Biochemist: The starting design is an antibody Fv against a DUF4327 family protein from Chroococcales, with each chain numbered sequentially.

Target: MTKQVAHPMAKFQRKAASLVESKVIKSSDNIWKLALLYGDEWAYWKQELLDFGFSMNDQVGDIIVVEEWDED

Starting design: VH: QVQLVQSGAEVKKPGASVKVSCKASGYDIGELILHWVRQAPGQRLEWMGDISGERGNTGYNQKFKGRVTITRDTSASTAYMELSSLRSEDTAVYYCARVKIFLLDSWGQGTLVTVSS VL: DIVMTQSPLSLPVTPGEPASISCRSRQSLVSSSGTTLLAWYLQKPGQSPQLLIYKASNRYSGVPDRFSGSGSGTDFTLKISRVEAEDVGVYYCFQYLSTPRTFGGGTKLEIK

Predicted structure:
């Protein structure tokens, strides 16, 4: 079977879930707190989140519960 | 969770314009993707257009493009939909709705606009 | 514009019984990536619409598991395994594959 390439946001989502599981950040924390963890990469991920309709005042948990990221 | 509060009901005469507001308390409206949808009495829901992105890019249903203008004021945390050259067929409840993951998941309470002589 | 057609127009149901609502699109709703971009909304009396199902079969957060969606291509079904009094309202299918995004005509679910 041909392996599907995961959407880049799936990697970002898995990282966010890992940070919550390891208690570096809470699922109830606002998304902007992820900026503290990403440095130069944050501008890219922030723009991706905004393009999917998230706001910096949404919760990190809102990212984690997304089942599929793809749209065409 | 975002709360979208819309302006109150309006009564307008044919040929006039109406401007409906949609306020997003506790959120930067420049970060939201907002759509406008209307429902005339006994009719289906009808998508009118949207505004999104930091630059406020808009898209319109071609049926309305000549008459609909969607804007926002980020300092007031408020989006607007203006419909001009009103006709009796424009009598409807107008909704703003937030899109997240491409879906309309948070809706304002609706604004009844009545167009009558 | 992608025309969406629903049936039945009105669906009276006895509480506790199942309900099935059909939606048909005039064009395939499958995206180039193979994802079906069909959603279901419920508008309860006097309320704004609320999202039930997306991608044809995925329940939105907080939606009871008695709601299920199925289908692909052009034919879609929303099922309620056991109708409850709070399920009363108008059900709409919605395509978000192309602009303008379009709704079906609605199916009014009523308690007998």

How does it sit?

Structural biologist: Every structure and binding outcome here is a computed prediction, not a measurement. The heavy-chain CDR-H1 and CDR-H3 loops cover the target from Leu50 to Asp58, with CDR-H3 reaching on to Asp62, Val66, Trp69 and Glu71. The light chain meets the target's acidic tail at Glu67, Glu68 and Asp72. This design is our reference until an edit improves on it.

Biochemist: Round one combines heavy-chain I101Y with light-chain S31K, S33N and L97N. What happens?

Structural biologist: Predicted binding is reduced. In the reference, heavy-chain Ile101 in CDR-H3 nestles against target Phe52, Phe54, Val66 and Trp69, while the three light-chain residues touch Asp72, Leu97 only faintly. Tyrosine may crowd that hydrophobic patch, but the variant has no reliable placement, so no single edit can be blamed.

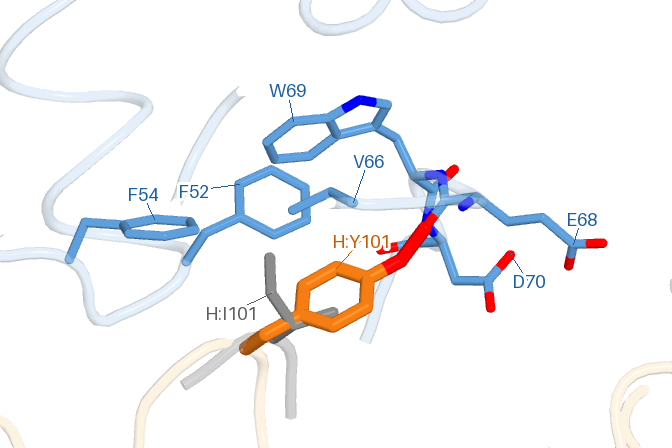
Heavy-chain I101Y near target Phe52, Phe54, Val66 and Trp69, with the old side chain gray, the new one orange and target residues blue. In every panel, a dashed line is a polar contact in that particular model; the description keeps to bonds found in a majority of the models.

Biochemist: What about heavy-chain R98K and K100P with light-chain S31G and N58D?

Structural biologist: The predicted effect is strongly negative, and the binding position becomes uncertain. In CDR-H3, Arg98 and Lys100 form salt bridges with target Asp58 and Asp62, respectively, and light-chain Asn58 hydrogen-bonds to target Glu67. Proline removes a charge and restricts the backbone, while the new aspartate could repel Glu67. Either might contribute.

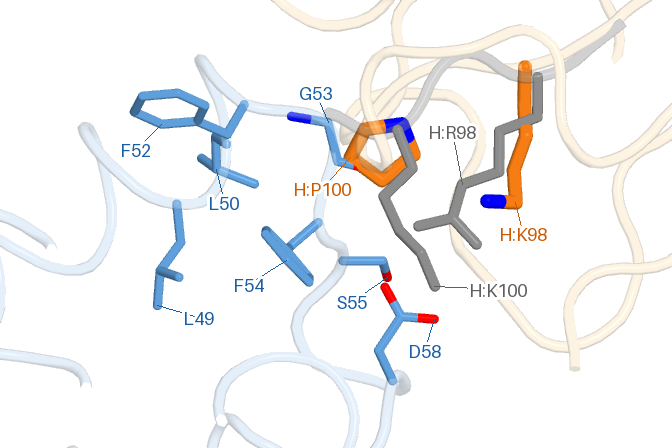
Heavy-chain K100P and R98K, overlaid on the reference pose, near target Gly53, Phe54 and Asp58.

Biochemist: And heavy-chain R98G alone?

Structural biologist: Predicted binding falls sharply. Besides pairing with target Asp58, Arg98 hydrogen-bonds to the backbone of target Gly53. Glycine has no side chain to do either job, and no dependable pose emerges.

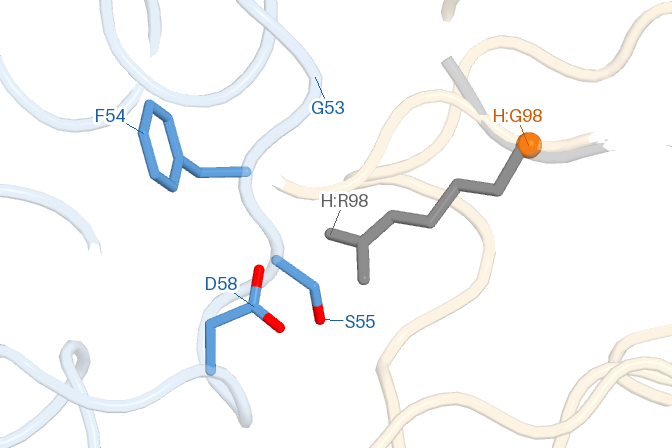
Heavy-chain R98G, overlaid on the reference pose, near target Gly53 and Asp58.

Biochemist: How does heavy-chain R98L fare?

Structural biologist: It also has a large negative predicted effect, with no settled pose. Leucine supplies bulk but neither a charge nor a side-chain hydrogen-bond donor, so filling the space is apparently not enough.

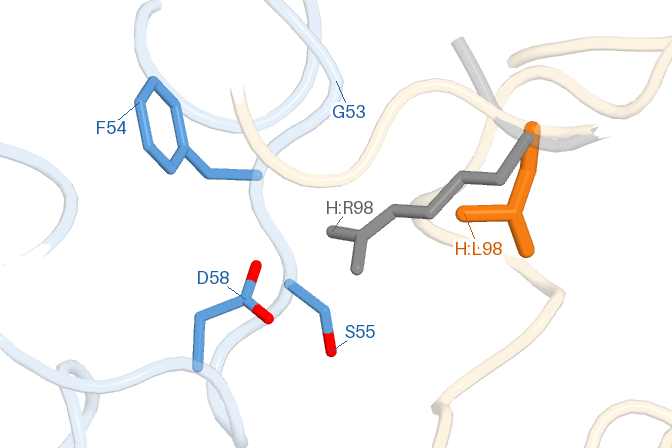
Heavy-chain R98L, overlaid on the reference pose, beside target Gly53, Phe54 and Asp58.

Biochemist: Next come heavy-chain Y27L, E31G and E54R, together with light-chain Y54K.

Structural biologist: Predicted binding is greatly reduced. In CDR-H1, Tyr27 hydrogen-bonds to target Asp58, and Glu31 to target Ser55 and the Met56 backbone. Light-chain Tyr54, a framework residue, bonds to target Glu67, whereas heavy-chain Glu54 has no persistent contact. Several polar links are disturbed at once, and the variant cannot be placed with confidence.

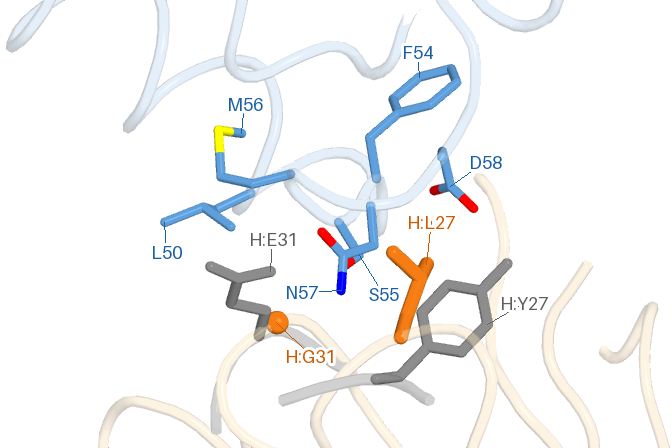
Heavy-chain E31G and Y27L, overlaid on the reference pose, near target Ser55, Met56 and Asp58.

Biochemist: What does heavy-chain R98N do?

Structural biologist: Again the predicted effect is strongly negative and the pose unresolved. Asparagine can donate hydrogen bonds, but it is short and neutral. With glycine and leucine, it suggests that bridging target Gly53 and Asp58 takes arginine's reach and charge.

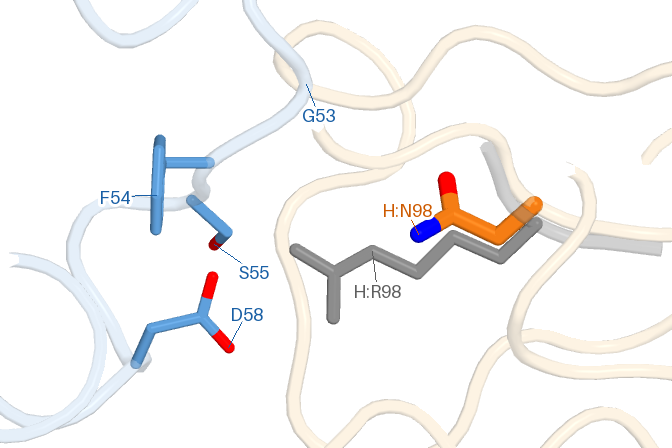
Heavy-chain R98N, overlaid on the reference pose, with target Gly53, Ser55 and Asp58.

Biochemist: And heavy-chain I33V, in CDR-H1?

Structural biologist: That reduces predicted binding. Ile33 rests against target Gly53, whereas valine, one carbon smaller, only grazes Gly53 and Leu50. Glycine offers no side chain to meet, so the binder probably has to close the gap itself.

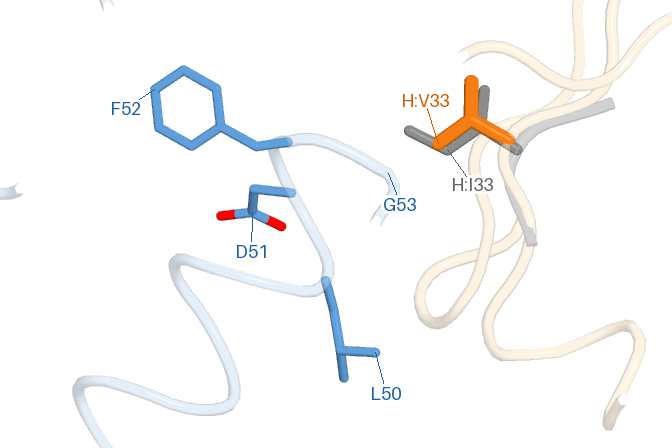
Heavy-chain I33V near target Leu50 and Gly53.

Biochemist: Round eight joins heavy-chain G26Q and Y27H to light-chain S31G and Y54F.

Structural biologist: Predicted binding is much reduced, with no trustworthy pose. The backbone of heavy-chain Gly26 bonds to target Asn57, and light-chain Ser31 touches target Asp72. Both tyrosine edits remove hydroxyls suited to bonding with target Asp58 and Glu67, though their shares of the loss cannot be separated.

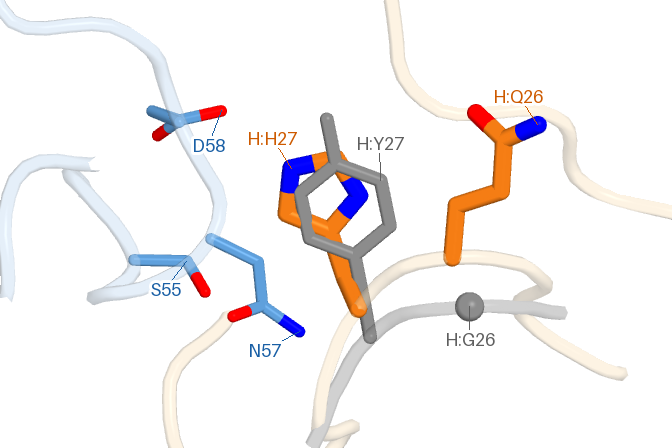
Heavy-chain Y27H and G26Q, overlaid on the reference pose, near target Ser55, Asn57 and Asp58.

Biochemist: What follows from heavy-chain I33Y and I101R with light-chain S31H and S32R?

Structural biologist: A large negative predicted effect, and again an uncertain placement. Arginine at heavy-chain 101 would bring charge to the hydrophobic patch, and tyrosine might crowd target Gly53. Light-chain Ser32, which hydrogen-bonds to target Asp72, is replaced too. Added positive charge evidently guarantees nothing, even against an acidic target.

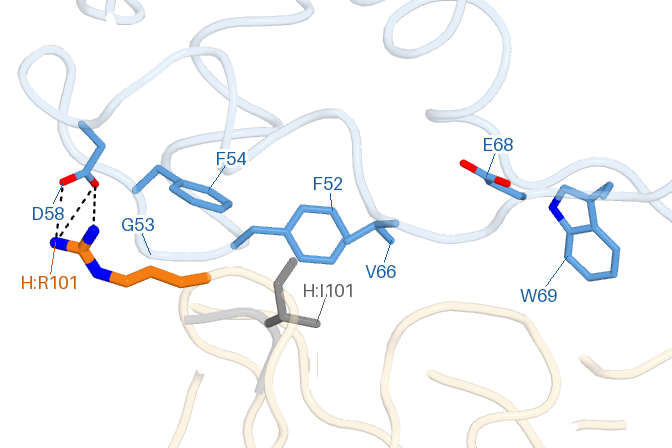
Heavy-chain I101R near target Phe52, Phe54, Val66 and Trp69.

Biochemist: How about heavy-chain F102H, in CDR-H3?

Structural biologist: Predicted binding is improved, and this becomes the reference. Phe102 lies against target Phe52 and Glu71. Histidine keeps the Phe52 contact, touches Asp72 in place of Glu71 and gains a hydrogen bond to the Asp70 backbone. A polar ring seems to suit this boundary between hydrophobic patch and acidic tail.

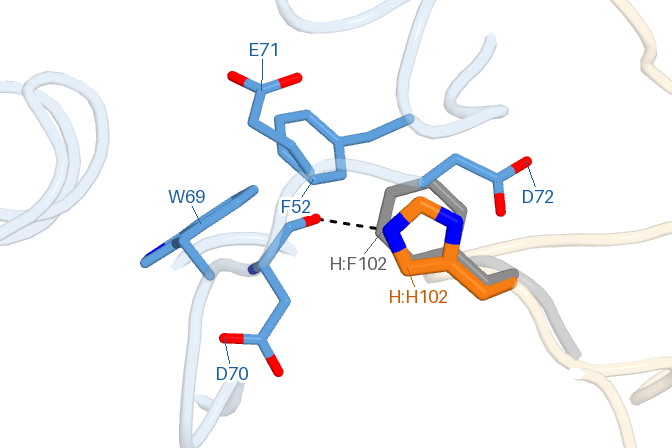
Heavy-chain F102H near target Phe52, Asp70, Glu71 and Asp72.

Biochemist: With His102 in place, what does heavy-chain Y27L do by itself?

Structural biologist: The predicted effect is strongly negative. Leucine still packs against target Ser55 and Asn57 and touches Asp58, but cannot hydrogen-bond to it. The neighboring backbone bond from heavy-chain Gly26 to target Asn57 also disappears. Hydrophobic contact appears to be a poor substitute for tyrosine's ring and hydroxyl.

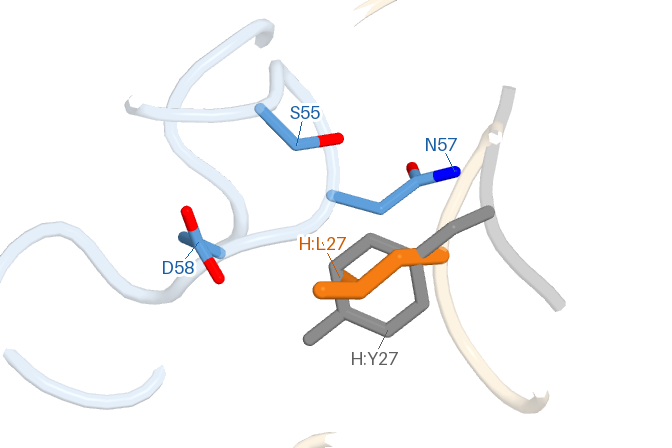
Heavy-chain Y27L near target Ser55, Asn57 and Asp58.

Biochemist: And light-chain T35N, in CDR-L1?

Structural biologist: Predicted binding is essentially unchanged. Threonine and asparagine both just brush target Asp70, so little is gained or lost. The reference keeps threonine.

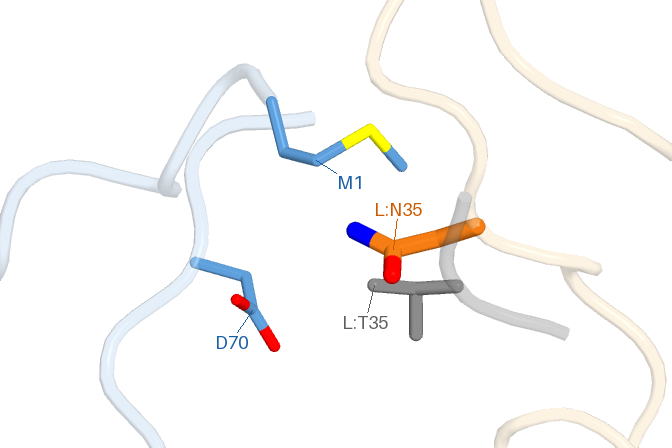
Light-chain T35N near target Met1 and Asp70.

Biochemist: What about its neighbor, light-chain T36E?

Structural biologist: The predicted effect is about neutral, and the edit is not kept. Neither side chain makes lasting contact with the target, which probably explains why an extra negative charge is tolerated.

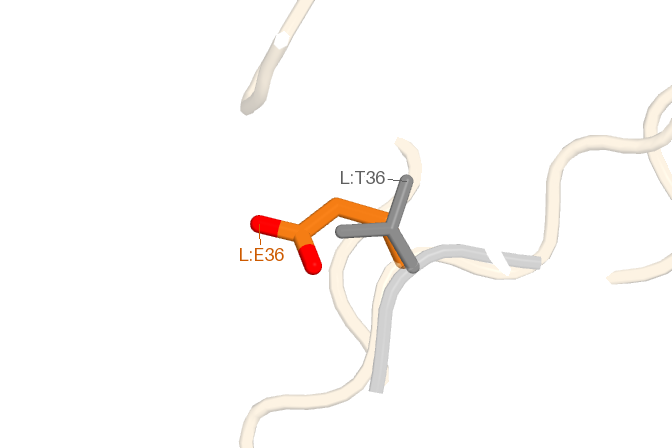
Light-chain T36E, with no target residue close enough to draw.

Biochemist: Round fourteen has heavy-chain R98Y and I101K with light-chain S33L and N58A.

Structural biologist: Predicted binding drops steeply, and no convincing pose remains. The edits remove the arginine that pairs with target Asp58, put a charge at the hydrophobic patch and delete the amide that bonds to target Glu67. Light-chain Ser33 only skims target Gln4 in this reference. Given the single edits at 98, losing arginine could be enough.

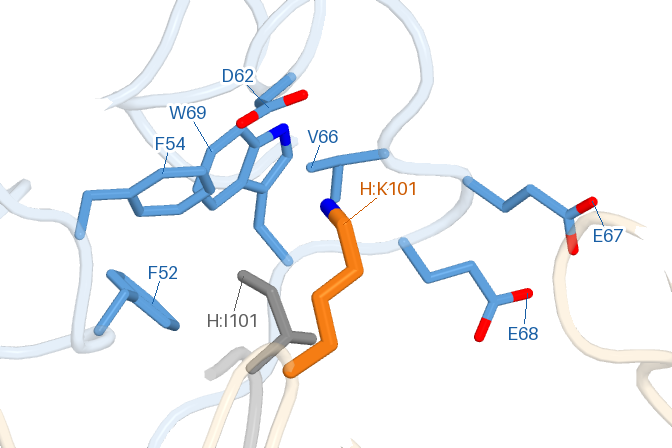
Heavy-chain I101K, overlaid on the reference pose, near target Phe52, Phe54, Val66 and Trp69.

Biochemist: What does light-chain K55R, in CDR-L2, change?

Structural biologist: Predicted binding stays about the same, so lysine is retained. Both side chains form salt bridges with target Glu68 and Asp70, suggesting that either positive residue serves. The hydrogen bond from light-chain Tyr54 to target Glu67 is lost without an evident net cost.

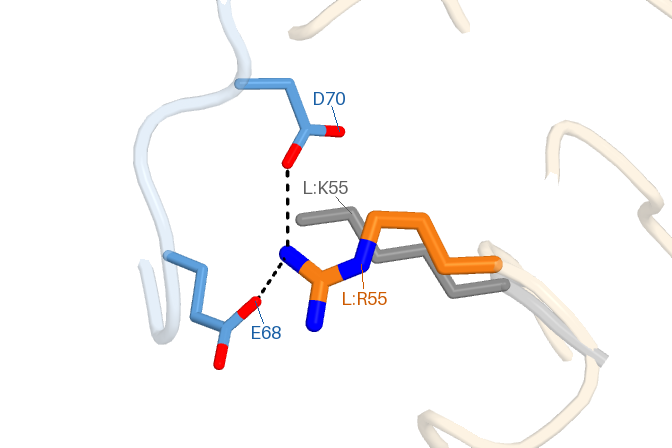
Light-chain K55R near target Glu68 and Asp70.

Biochemist: And heavy-chain V99E and I101L with light-chain G34I and T35N?

Structural biologist: The predicted effect is positive, making this the reference. Heavy-chain Leu101 preserves isoleucine's four hydrophobic partners and its backbone hydrogen bond to target Phe52. Light-chain Asn35 now hydrogen-bonds to target Asp70, while position 34 still has no stable contact. Heavy-chain Val99 grazes target Phe52 and Gly53, Glu99 only Gly53, and heavy-chain His102 stops packing against Phe52. The new bond may help, but T35N alone was neutral, so the gain belongs to the combination.

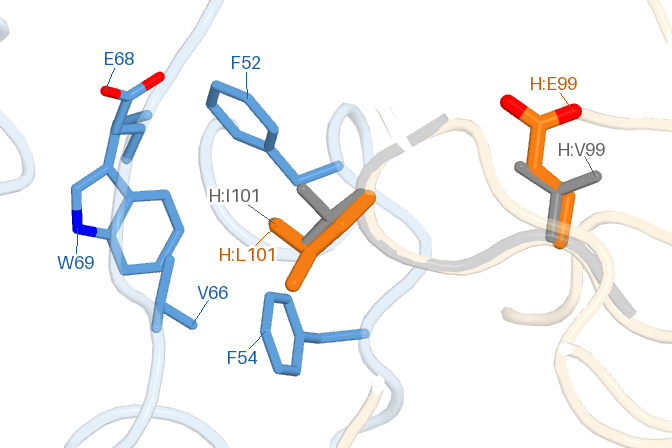
Heavy-chain I101L and V99E near target Phe52, Phe54, Val66 and Trp69.

Biochemist: Which design is best overall?

Structural biologist: That one, carrying heavy-chain V99E, I101L and F102H and light-chain G34I and T35N. Its predicted binding is greatly improved over the start, although confidence in the modelled interface is only moderate.

Final design: VH: QVQLVQSGAEVKKPGASVKVSCKASGYDIGELILHWVRQAPGQRLEWMGDISGERGNTGYNQKFKGRVTITRDTSASTAYMELSSLRSEDTAVYYCAREKLHLLDSWGQGTLVTVSS VL: DIVMTQSPLSLPVTPGEPASISCRSRQSLVSSSINTLLAWYLQKPGQSPQLLIYKASNRYSGVPDRFSGSGSGTDFTLKISRVEAEDVGVYYCFQYLSTPRTFGGGTKLEIK

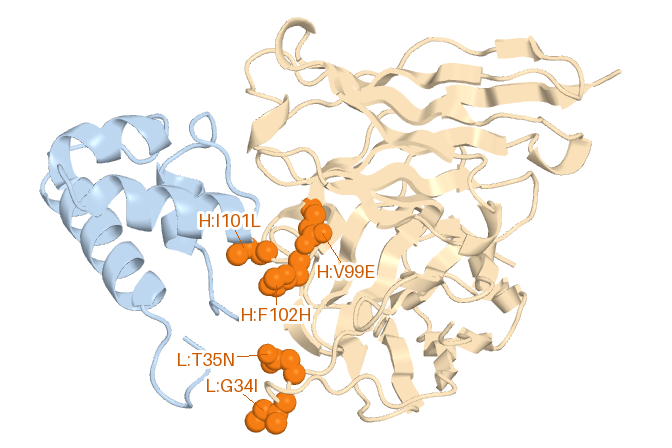
The final complex, with the target pale blue, the binder pale orange and side chains that differ from the start as orange spheres.

Biochemist: So what does this target want from a binder?

Structural biologist: The predictions favor a hydrophobic center flanked by well-placed polar groups. Single edits give the firmest support to heavy-chain Arg98 and Tyr27, both engaging target Asp58, to Ile33 against target Gly53, and to His102, which bonds to the target's Asp70 backbone. Heavy-chain 101 suits leucine or isoleucine against target Phe52, Phe54, Val66 and Trp69, and light-chain 55 takes lysine or arginine for target Glu68 and Asp70.

Other contacts in the final model have less direct support. Heavy-chain Glu31 bonds to target Ser55 and Met56, and heavy-chain Lys100 pairs with target Asp62. Light-chain Asn35 and Tyr54 bond to target Asp70 and Glu67, respectively.

On the heavy chain, the predictions argue against losing the long, charged side chain at 98, trading Tyr27 for an aliphatic residue or shrinking Ile33. Tyrosine or a positive charge at 101 also looks unfavorable, though those appear only alongside other edits.